The target is a KilA-N domain-containing protein from Nostocales.

Target sequence: MSQIEHFNKLLQDTRRDDGYVNATELCKHFGYRLDKWKRLPKTKARSEALKRTEPNTEPWIVERVGKTWVTWLHPIMAVHLFSHLDRGFAMHVAGIAFRCMTADPTLGADIASRQETTEGLDIISKALQDL

Starting minibinder: SEEENKKEFIELALEFDDKALVVYALAYPKVIKLGKDISKVDALLERIQKLQEEVDEYDESGDYKSGKSKEEMIKKIKEADKLLEELFEMLKNQ

A model of the two together, with the target as the first chain:
């Protein structure tokens, strides 16, 4: 299985129908400390910004799946987690989002340089959902 | 004040993470084109990821009582800017 096929399968296997991502399983896969990332002041700032922009949306949901507690991340939050997991995986996910955005190069350039608009992040989120 | 330094550090940390995403996104099409020979691009990306880890350590432990955390963050962002420029030049020549 190629690295790209492996990353696509990993995204598919960790994605919920509503686009939320199993961060617990991803962090376990890459040996990354999810609880540390969740407690970072910058992560809290991003979650608060998401909540202000989309008040009916939870940045993450903690629930029990089988015998384990799972954190499901909103796709926008997940993109930022992905950048910390593995540089190959981060590049793959960012590249998918970039291809989606380059159907409108002006929008893609704004997102790539700024990452300040909810619309741009929502496009990335939807691209991740279609995997 | 400590609260002001904390707010400024968080803003810079978010800016740095956004720059890291830009680097990853722009490297993706060139890595696909380059195929197996990505060693130099991979080294730059590894350095970016290491900088992200260093920023996370500052964010977690941060000394917000002084401007030192902000000064260290500015240095990290400047290093990321240099790495991004190096990556752009490398990818233009591919």
């Amino acid at each position: 299985m190629s690295q790209i096929e492996h990353f696509n399968k990993l995204l598919q296997d960790t994605r919920r129908d509503d686009g939320y991502v199993n961060a617990t399983e991803l962090c376990k896969h890459f040996g990354y400390r999810l609880d540390k990332w969740k407690r970072l002041p910058k992560t809290k700032a991003r979650s608060e910004a998401l909540k202000r922009t989309e008040p009916n949306t939870e940045p993450w949901i903690v629930e029990r799946v089988g015998k384990t507690w799972v954190t499901w991340l909103h796709p926008i939050m997940a993109v930022h987690l992905f950048s910390h997991l593995d540089r190959g995986f981060a590049m793959h996910v960012a590249g998918i989002a970039f291809r989606c955005m380059t159907a409108d190069p002006t929008l893609g350039a704004d997102i790539a340089s700024r990452q300040e608009t909810t619309e741009g992040l929502d496009i990335i989120s939807k691209a991740l959902q279609d995997l | 004040s400590e609260e002001e330094n904390k707010k400024e550090f968080i803003e810079l940390a978010l800016e740095f993470d956004d720059k890291a995403l830009v680097v990853y996104a722009l490297a993706y099409p060139k890595v696909i084109k380059l195929g197996k020979d990505i060693s130099k691009v991979d080294a730059l990306l590894e350095r970016i990821q290491k900088l992200q880890e260093e920023v996370d350590e500052y964010d977690e432990s941060g000394d917000y009582k002084s401007g030192k955390s902000k000064e260290e963050m500015i240095k990290k962002i400047k290093e990321a800017d240099k790495l991004l420029e190096e990556l752009f030049e490398m990818l233009k020549n591919q």

All structures and binding effects here are computed predictions, not experimental measurements.

What happens when the binder receives Ile32→Val + Leu45→Arg + Asp56→Arg? Predicted affinity falls sharply, and the start remains the working design. Leu45 originally lies against target Arg87, while Asp56 forms a salt bridge with target Lys42 and a hydrogen bond with target His84. The variant cannot be placed reliably, plausibly because both new arginines face positive charges.

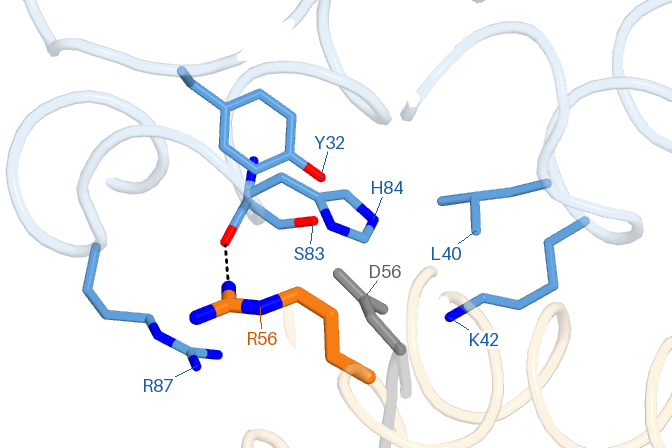
Asp56→Arg near target Leu40, Lys42 and His84, with the old side chain gray, the new one orange and target residues blue. These views use one predicted model apiece and draw its polar contacts as dashes; the description keeps to bonds found in a majority of the models.

How about Asp17→Gln + Val55→Leu? The pair is expected to hurt. Gln17 gains a hydrogen bond to target Arg46 but gives up aspartate's salt bridge to target Lys42, and position 55 loses its faint touch on that lysine. Contacts added elsewhere do not compensate, which suggests that the charge pair matters.

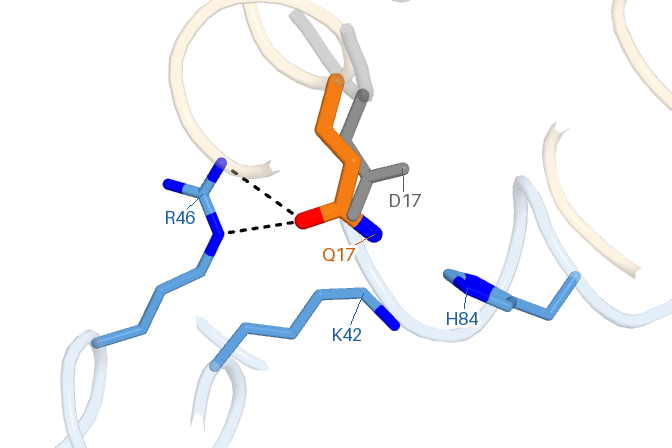
Asp17→Gln beside target Lys42, Arg46 and His84.

What would you expect from Pro29→Val + Glu57→Asp + Lys76→Met? Predicted affinity rises, and all three enter the working design. Val29 meets target Phe98, where proline has no lasting contact, and Asp57 turns a glancing encounter with target Lys36 into a salt bridge. Either may offset binder Tyr28 losing target Met91 and His92. Position 76 stays off the interface.

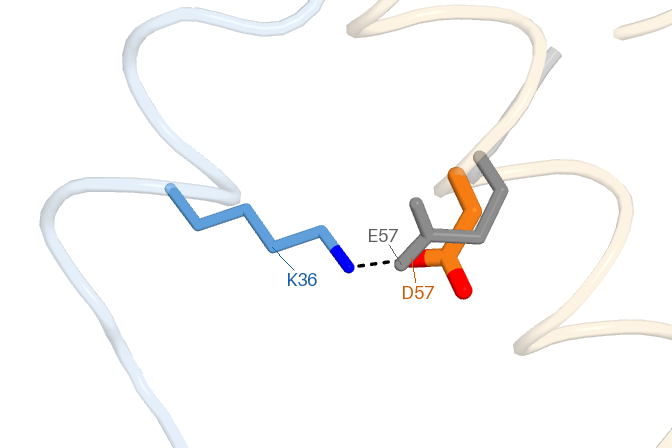
Glu57→Asp with target Lys36.

Where does Leu14→Glu + Lys33→Arg + Leu45→Trp take us? The modelled interface deteriorates severely, leaving no dependable binding arrangement. In the working design, Leu14 rests against target Lys42 and Arg46, Leu45 against target Arg87 and Met91, and Lys33 has no regular partner. Lysine and arginine have long hydrocarbon stems, which may suit leucine better than a charged or much bulkier replacement.

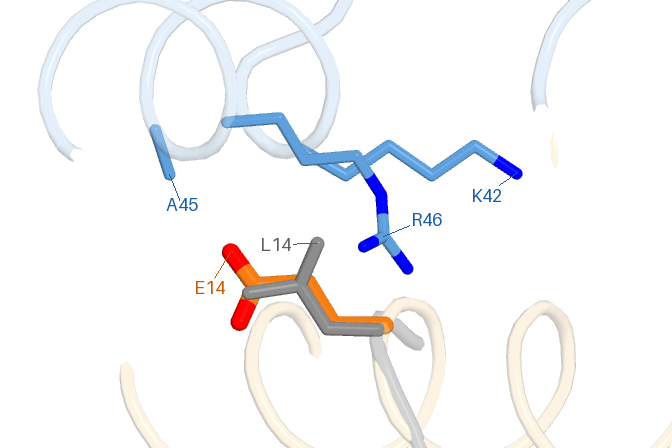
Leu14→Glu next to target Lys42, Ala45 and Arg46.

And Ile10→Val + Lys36→Val + Phe88→Met? This variant is predicted to boost binding and becomes the working design. Val10 touches target Pro41 just as isoleucine does, and binder positions 36 and 88 have no persistent target contact before or after. The contacts do not explain the gain.

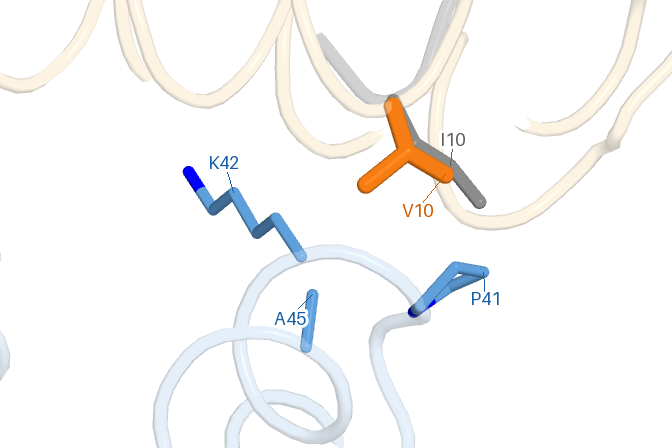
Ile10→Val near target Pro41, Lys42 and Ala45.

What follows from Leu14→Ser + Tyr28→Ser + Asp42→Glu? The predicted effect is strongly negative, and the binder's placement becomes uncertain. Serine is probably too small to replace Leu14 against target Lys42 and Arg46, or Tyr28 across target Gly95, Phe98 and Arg99. Glu42 keeps the charge that pairs with target Arg87, though on a longer arm.

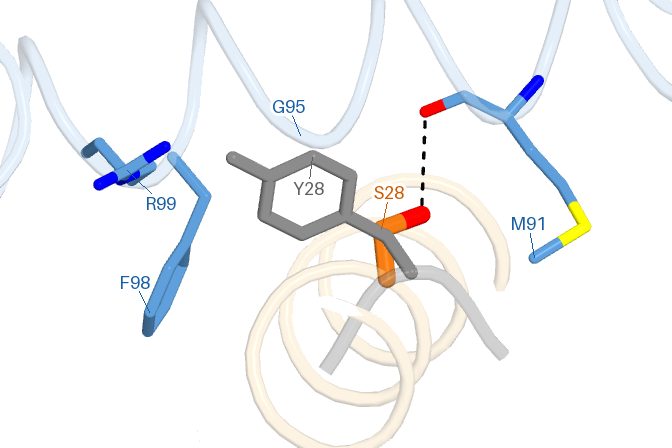
Tyr28→Ser with target Met91, Gly95, Phe98 and Arg99.

How does Tyr24→Gln + Asp56→Asn fare? Predicted affinity falls steeply, with no trustworthy complex emerging. Tyr24 spreads over target Ser83, Arg87, Ala90 and Met91, a patch glutamine would likely cover less well. Asparagine can form hydrogen bonds but cannot reproduce Asp56's salt bridge to target Lys42. Either loss could be responsible.

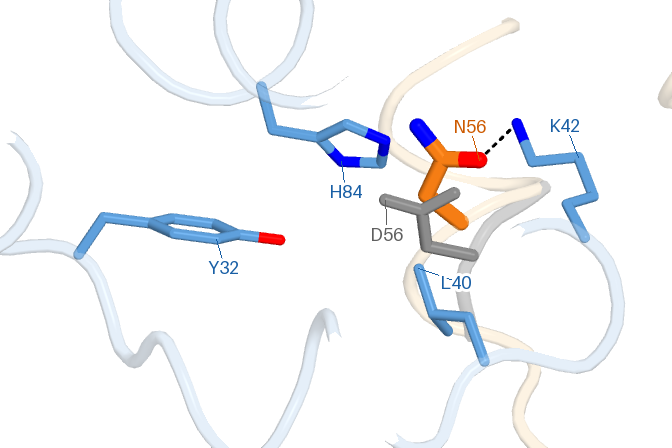
Asp56→Asn among target Tyr32, Leu40, Lys42 and His84.

Which way does Ala25→Leu + Gln52→Arg go? It is expected to hurt greatly, and the bound position is unresolved. Ala25 only grazes target Ala94, while Gln52 hydrogen-bonds to the backbone of target Ser83. Both replacements are larger, so crowding is a reasonable guess: light contact need not mean spare room.

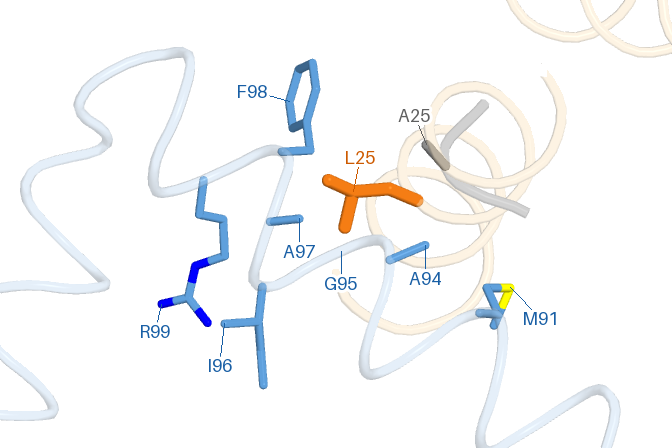
Ala25→Leu laid onto the earlier design's pose, near target Ala94, Gly95 and Phe98.

What do you make of Asp17→His + Leu45→Tyr? The modelled interface deteriorates badly, and no clear docking remains. Histidine removes the negative charge that Asp17 offers target Lys42, while tyrosine may be too bulky for Leu45's place against target Arg87 and Met91.

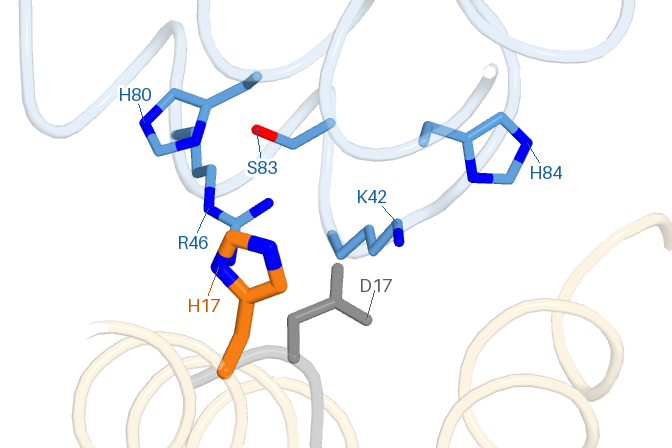
Asp17→His beside target Lys42, Arg46, His80 and His84.

What if the edits are Leu14→Pro + Val29→Ala + Asp42→Phe? They are predicted to diminish binding drastically, without a credible bound structure. Proline may distort the helix where Leu14's backbone hydrogen-bonds to target Arg46. Alanine offers target Phe98 less surface than Val29, and phenylalanine cannot keep Asp42's salt bridge with target Arg87.

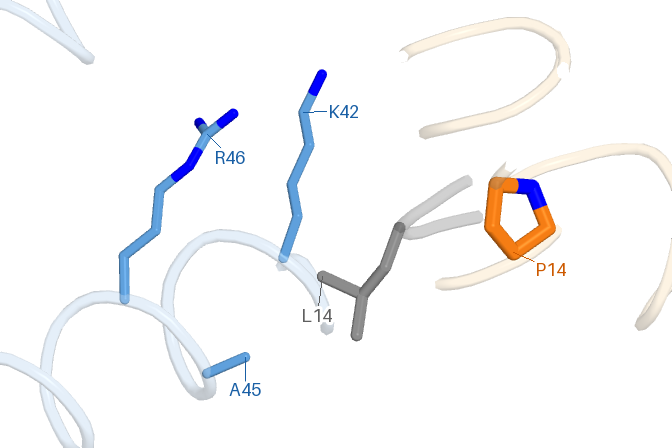
Leu14→Pro with target Lys42, Ala45 and Arg46.

How would you call Tyr24→Lys + Val31→Gln + Glu46→Asp? Predicted affinity falls a long way. Lys24 keeps tyrosine's contacts with target Ala90 and Met91 and hydrogen-bonds to target Ser83. Gln31 now brushes that methionine, and position 46 goes from touching target Arg87 to a salt bridge with it. However, the binder's Ala13, Lys33 and Leu45 lose target Lys42, Asp104 and Met91, respectively. New polar bonds may not repay these losses and the exchange of a ring for a charge on a partly nonpolar patch.

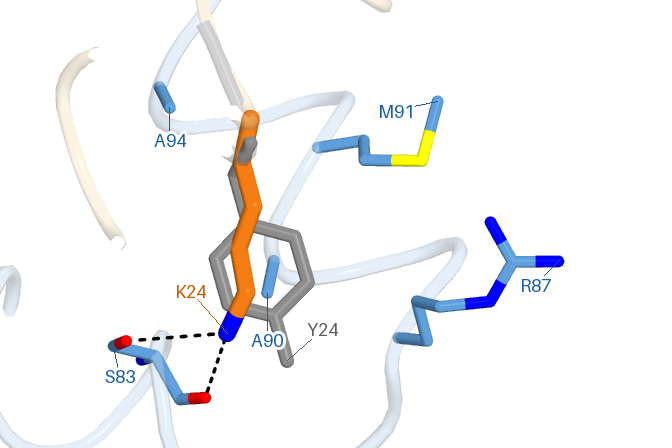
Tyr24→Lys against target Ser83, Arg87, Ala90 and Met91.

What comes of Lys30→Leu + Glu72→Phe? The modelled interface improves, and both edits join the working design. Neither position steadily touches the target before or after, so the effect is presumably indirect. Binder Lys6, Val10 and Leu21 gain contacts with target Pro41, Lys42 and His80, respectively, while some others lapse, including binder Val29's with target Phe98.

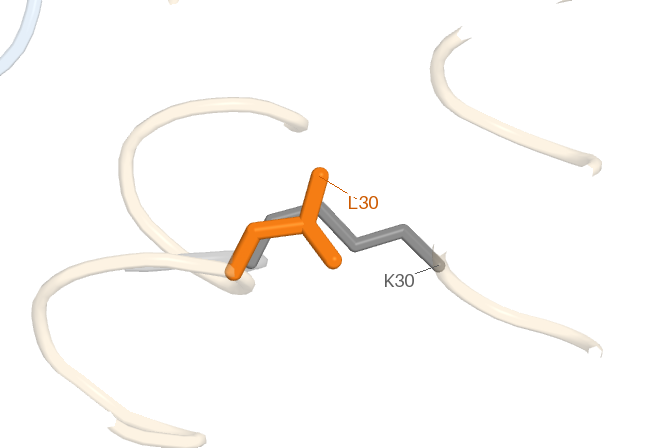
Lys30→Leu, with the old binder laid onto the new pose and no target residue close enough to draw.

What does Gln49→Tyr + Asp59→Met do? The predicted effect is negative. Tyr49 trades a hydrogen bond to target Leu85's backbone for one to target His84's, and leans on target Asp86 and Arg87. Met59 still covers target Leu40, Pro41 and Lys42 but lacks aspartate's hydrogen bond to that lysine's backbone. This loss, along with binder Val10 and Ala13 leaving the same lysine, may outweigh the gains.

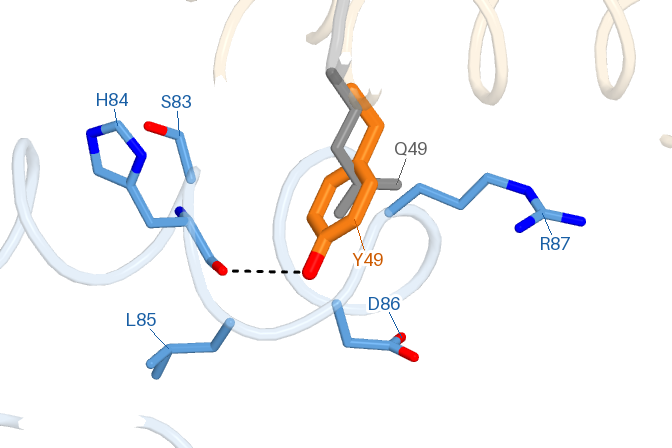
Gln49→Tyr along target residues Ser83 to Arg87.

And what of Asp59→Asn + Asp81→Asn? Predicted affinity falls heavily, and the binder finds no convincing seat. Asp81 has no sustained target contact, so suspicion rests on Asp59, whose charged group may accept the backbone hydrogen bond from target Lys42 better than an amide can. That would fit the methionine result too, though neither variant isolates the position.

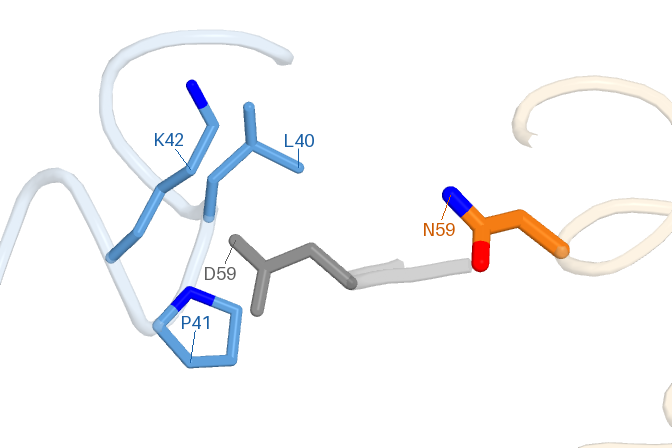
Asp59→Asn laid onto the earlier design's pose, beside target Leu40, Pro41 and Lys42.

How does the binder respond to Leu21→Tyr + Leu26→Phe + Leu91→Ala? The set is predicted to diminish binding. The binder shifts, with position 21 leaving target Val79 and His80 for target Ala94 and Ile124, and binder Tyr28 losing target Met91 and His92. Positions 26 and 91 make no lasting target contact, so the larger ring at 21 may drive the movement.

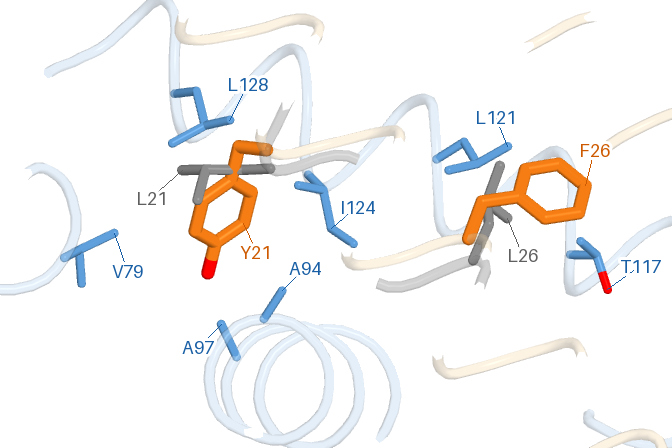
Leu21→Tyr + Leu26→Phe with target Val79, Ala94 and Ile124.

What is your guess for Leu14→His + Lys19→Glu + Gln52→Leu? The predicted effect is severely negative, with the binding geometry left in doubt. Leucine cannot make Gln52's hydrogen bonds to target Ser83, and histidine may fit poorly where Leu14 meets target Lys42 and Arg46. Lys19 has no stable target contact to lose.

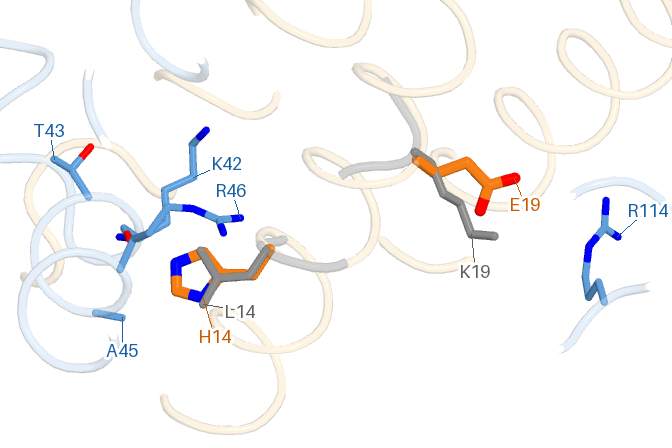
Leu14→His + Lys19→Glu laid onto the earlier design's pose, with target Lys42, Arg46 and Arg114.

Where does Val10→Ile + Leu26→Ile leave us? Predicted affinity is essentially unchanged, and the working design stays. Either residue at binder position 10 touches target Pro41 and Lys42. Ile26 now skims target Ile124, while binder Ala13 loses target Lys42. This hints that the earlier gain accompanying Ile10→Val owes more to its companion edits.

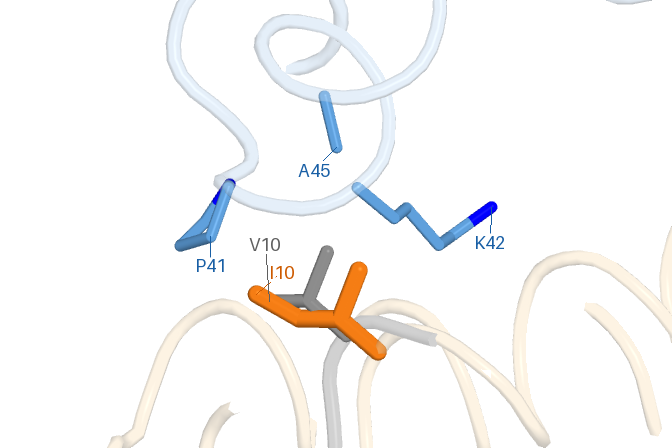
Val10→Ile beside target Pro41, Lys42 and Ala45.

The best design overall carries Ile10→Val + Pro29→Val + Lys30→Leu + Lys36→Val + Glu57→Asp + Glu72→Phe + Lys76→Met + Phe88→Met. Its interface is modelled with confidence, and its predicted binding is far better than the start's.

Final sequence: SEEENKKEFVELALEFDDKALVVYALAYVLVIKLGVDISKVDALLERIQKLQEEVDDYDESGDYKSGKSKEFMIKMIKEADKLLEELMEMLKNQ

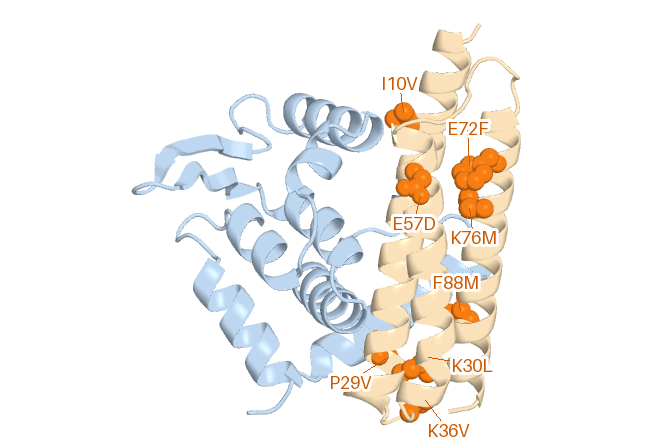
The final complex, with the target pale blue, the binder pale orange and side chains that differ from the start as orange spheres.

So what does this target want? The predictions favor acidic side chains facing its positive charges: binder Asp17 and Asp56 at target Lys42, with binder Asp59 at that lysine's backbone, and binder Asp18, Asp42 and Glu60 at target Arg46, Arg87 and Lys36, respectively. They also favor leucines at binder positions 14, 21 and 45, tyrosines at 24 and 28 around target Met91, a small residue at 25, and glutamines at 49 and 52 for hydrogen bonds to the target's backbone.

They disfavor variants that neutralize or reverse the interface acids, remove the tyrosine rings, or add bulk at the leucines and Ala25. Because edits come in groups, these individual preferences are inferences. The predicted gains all come from keeping this central set intact while changing residues at its edge or away from the target.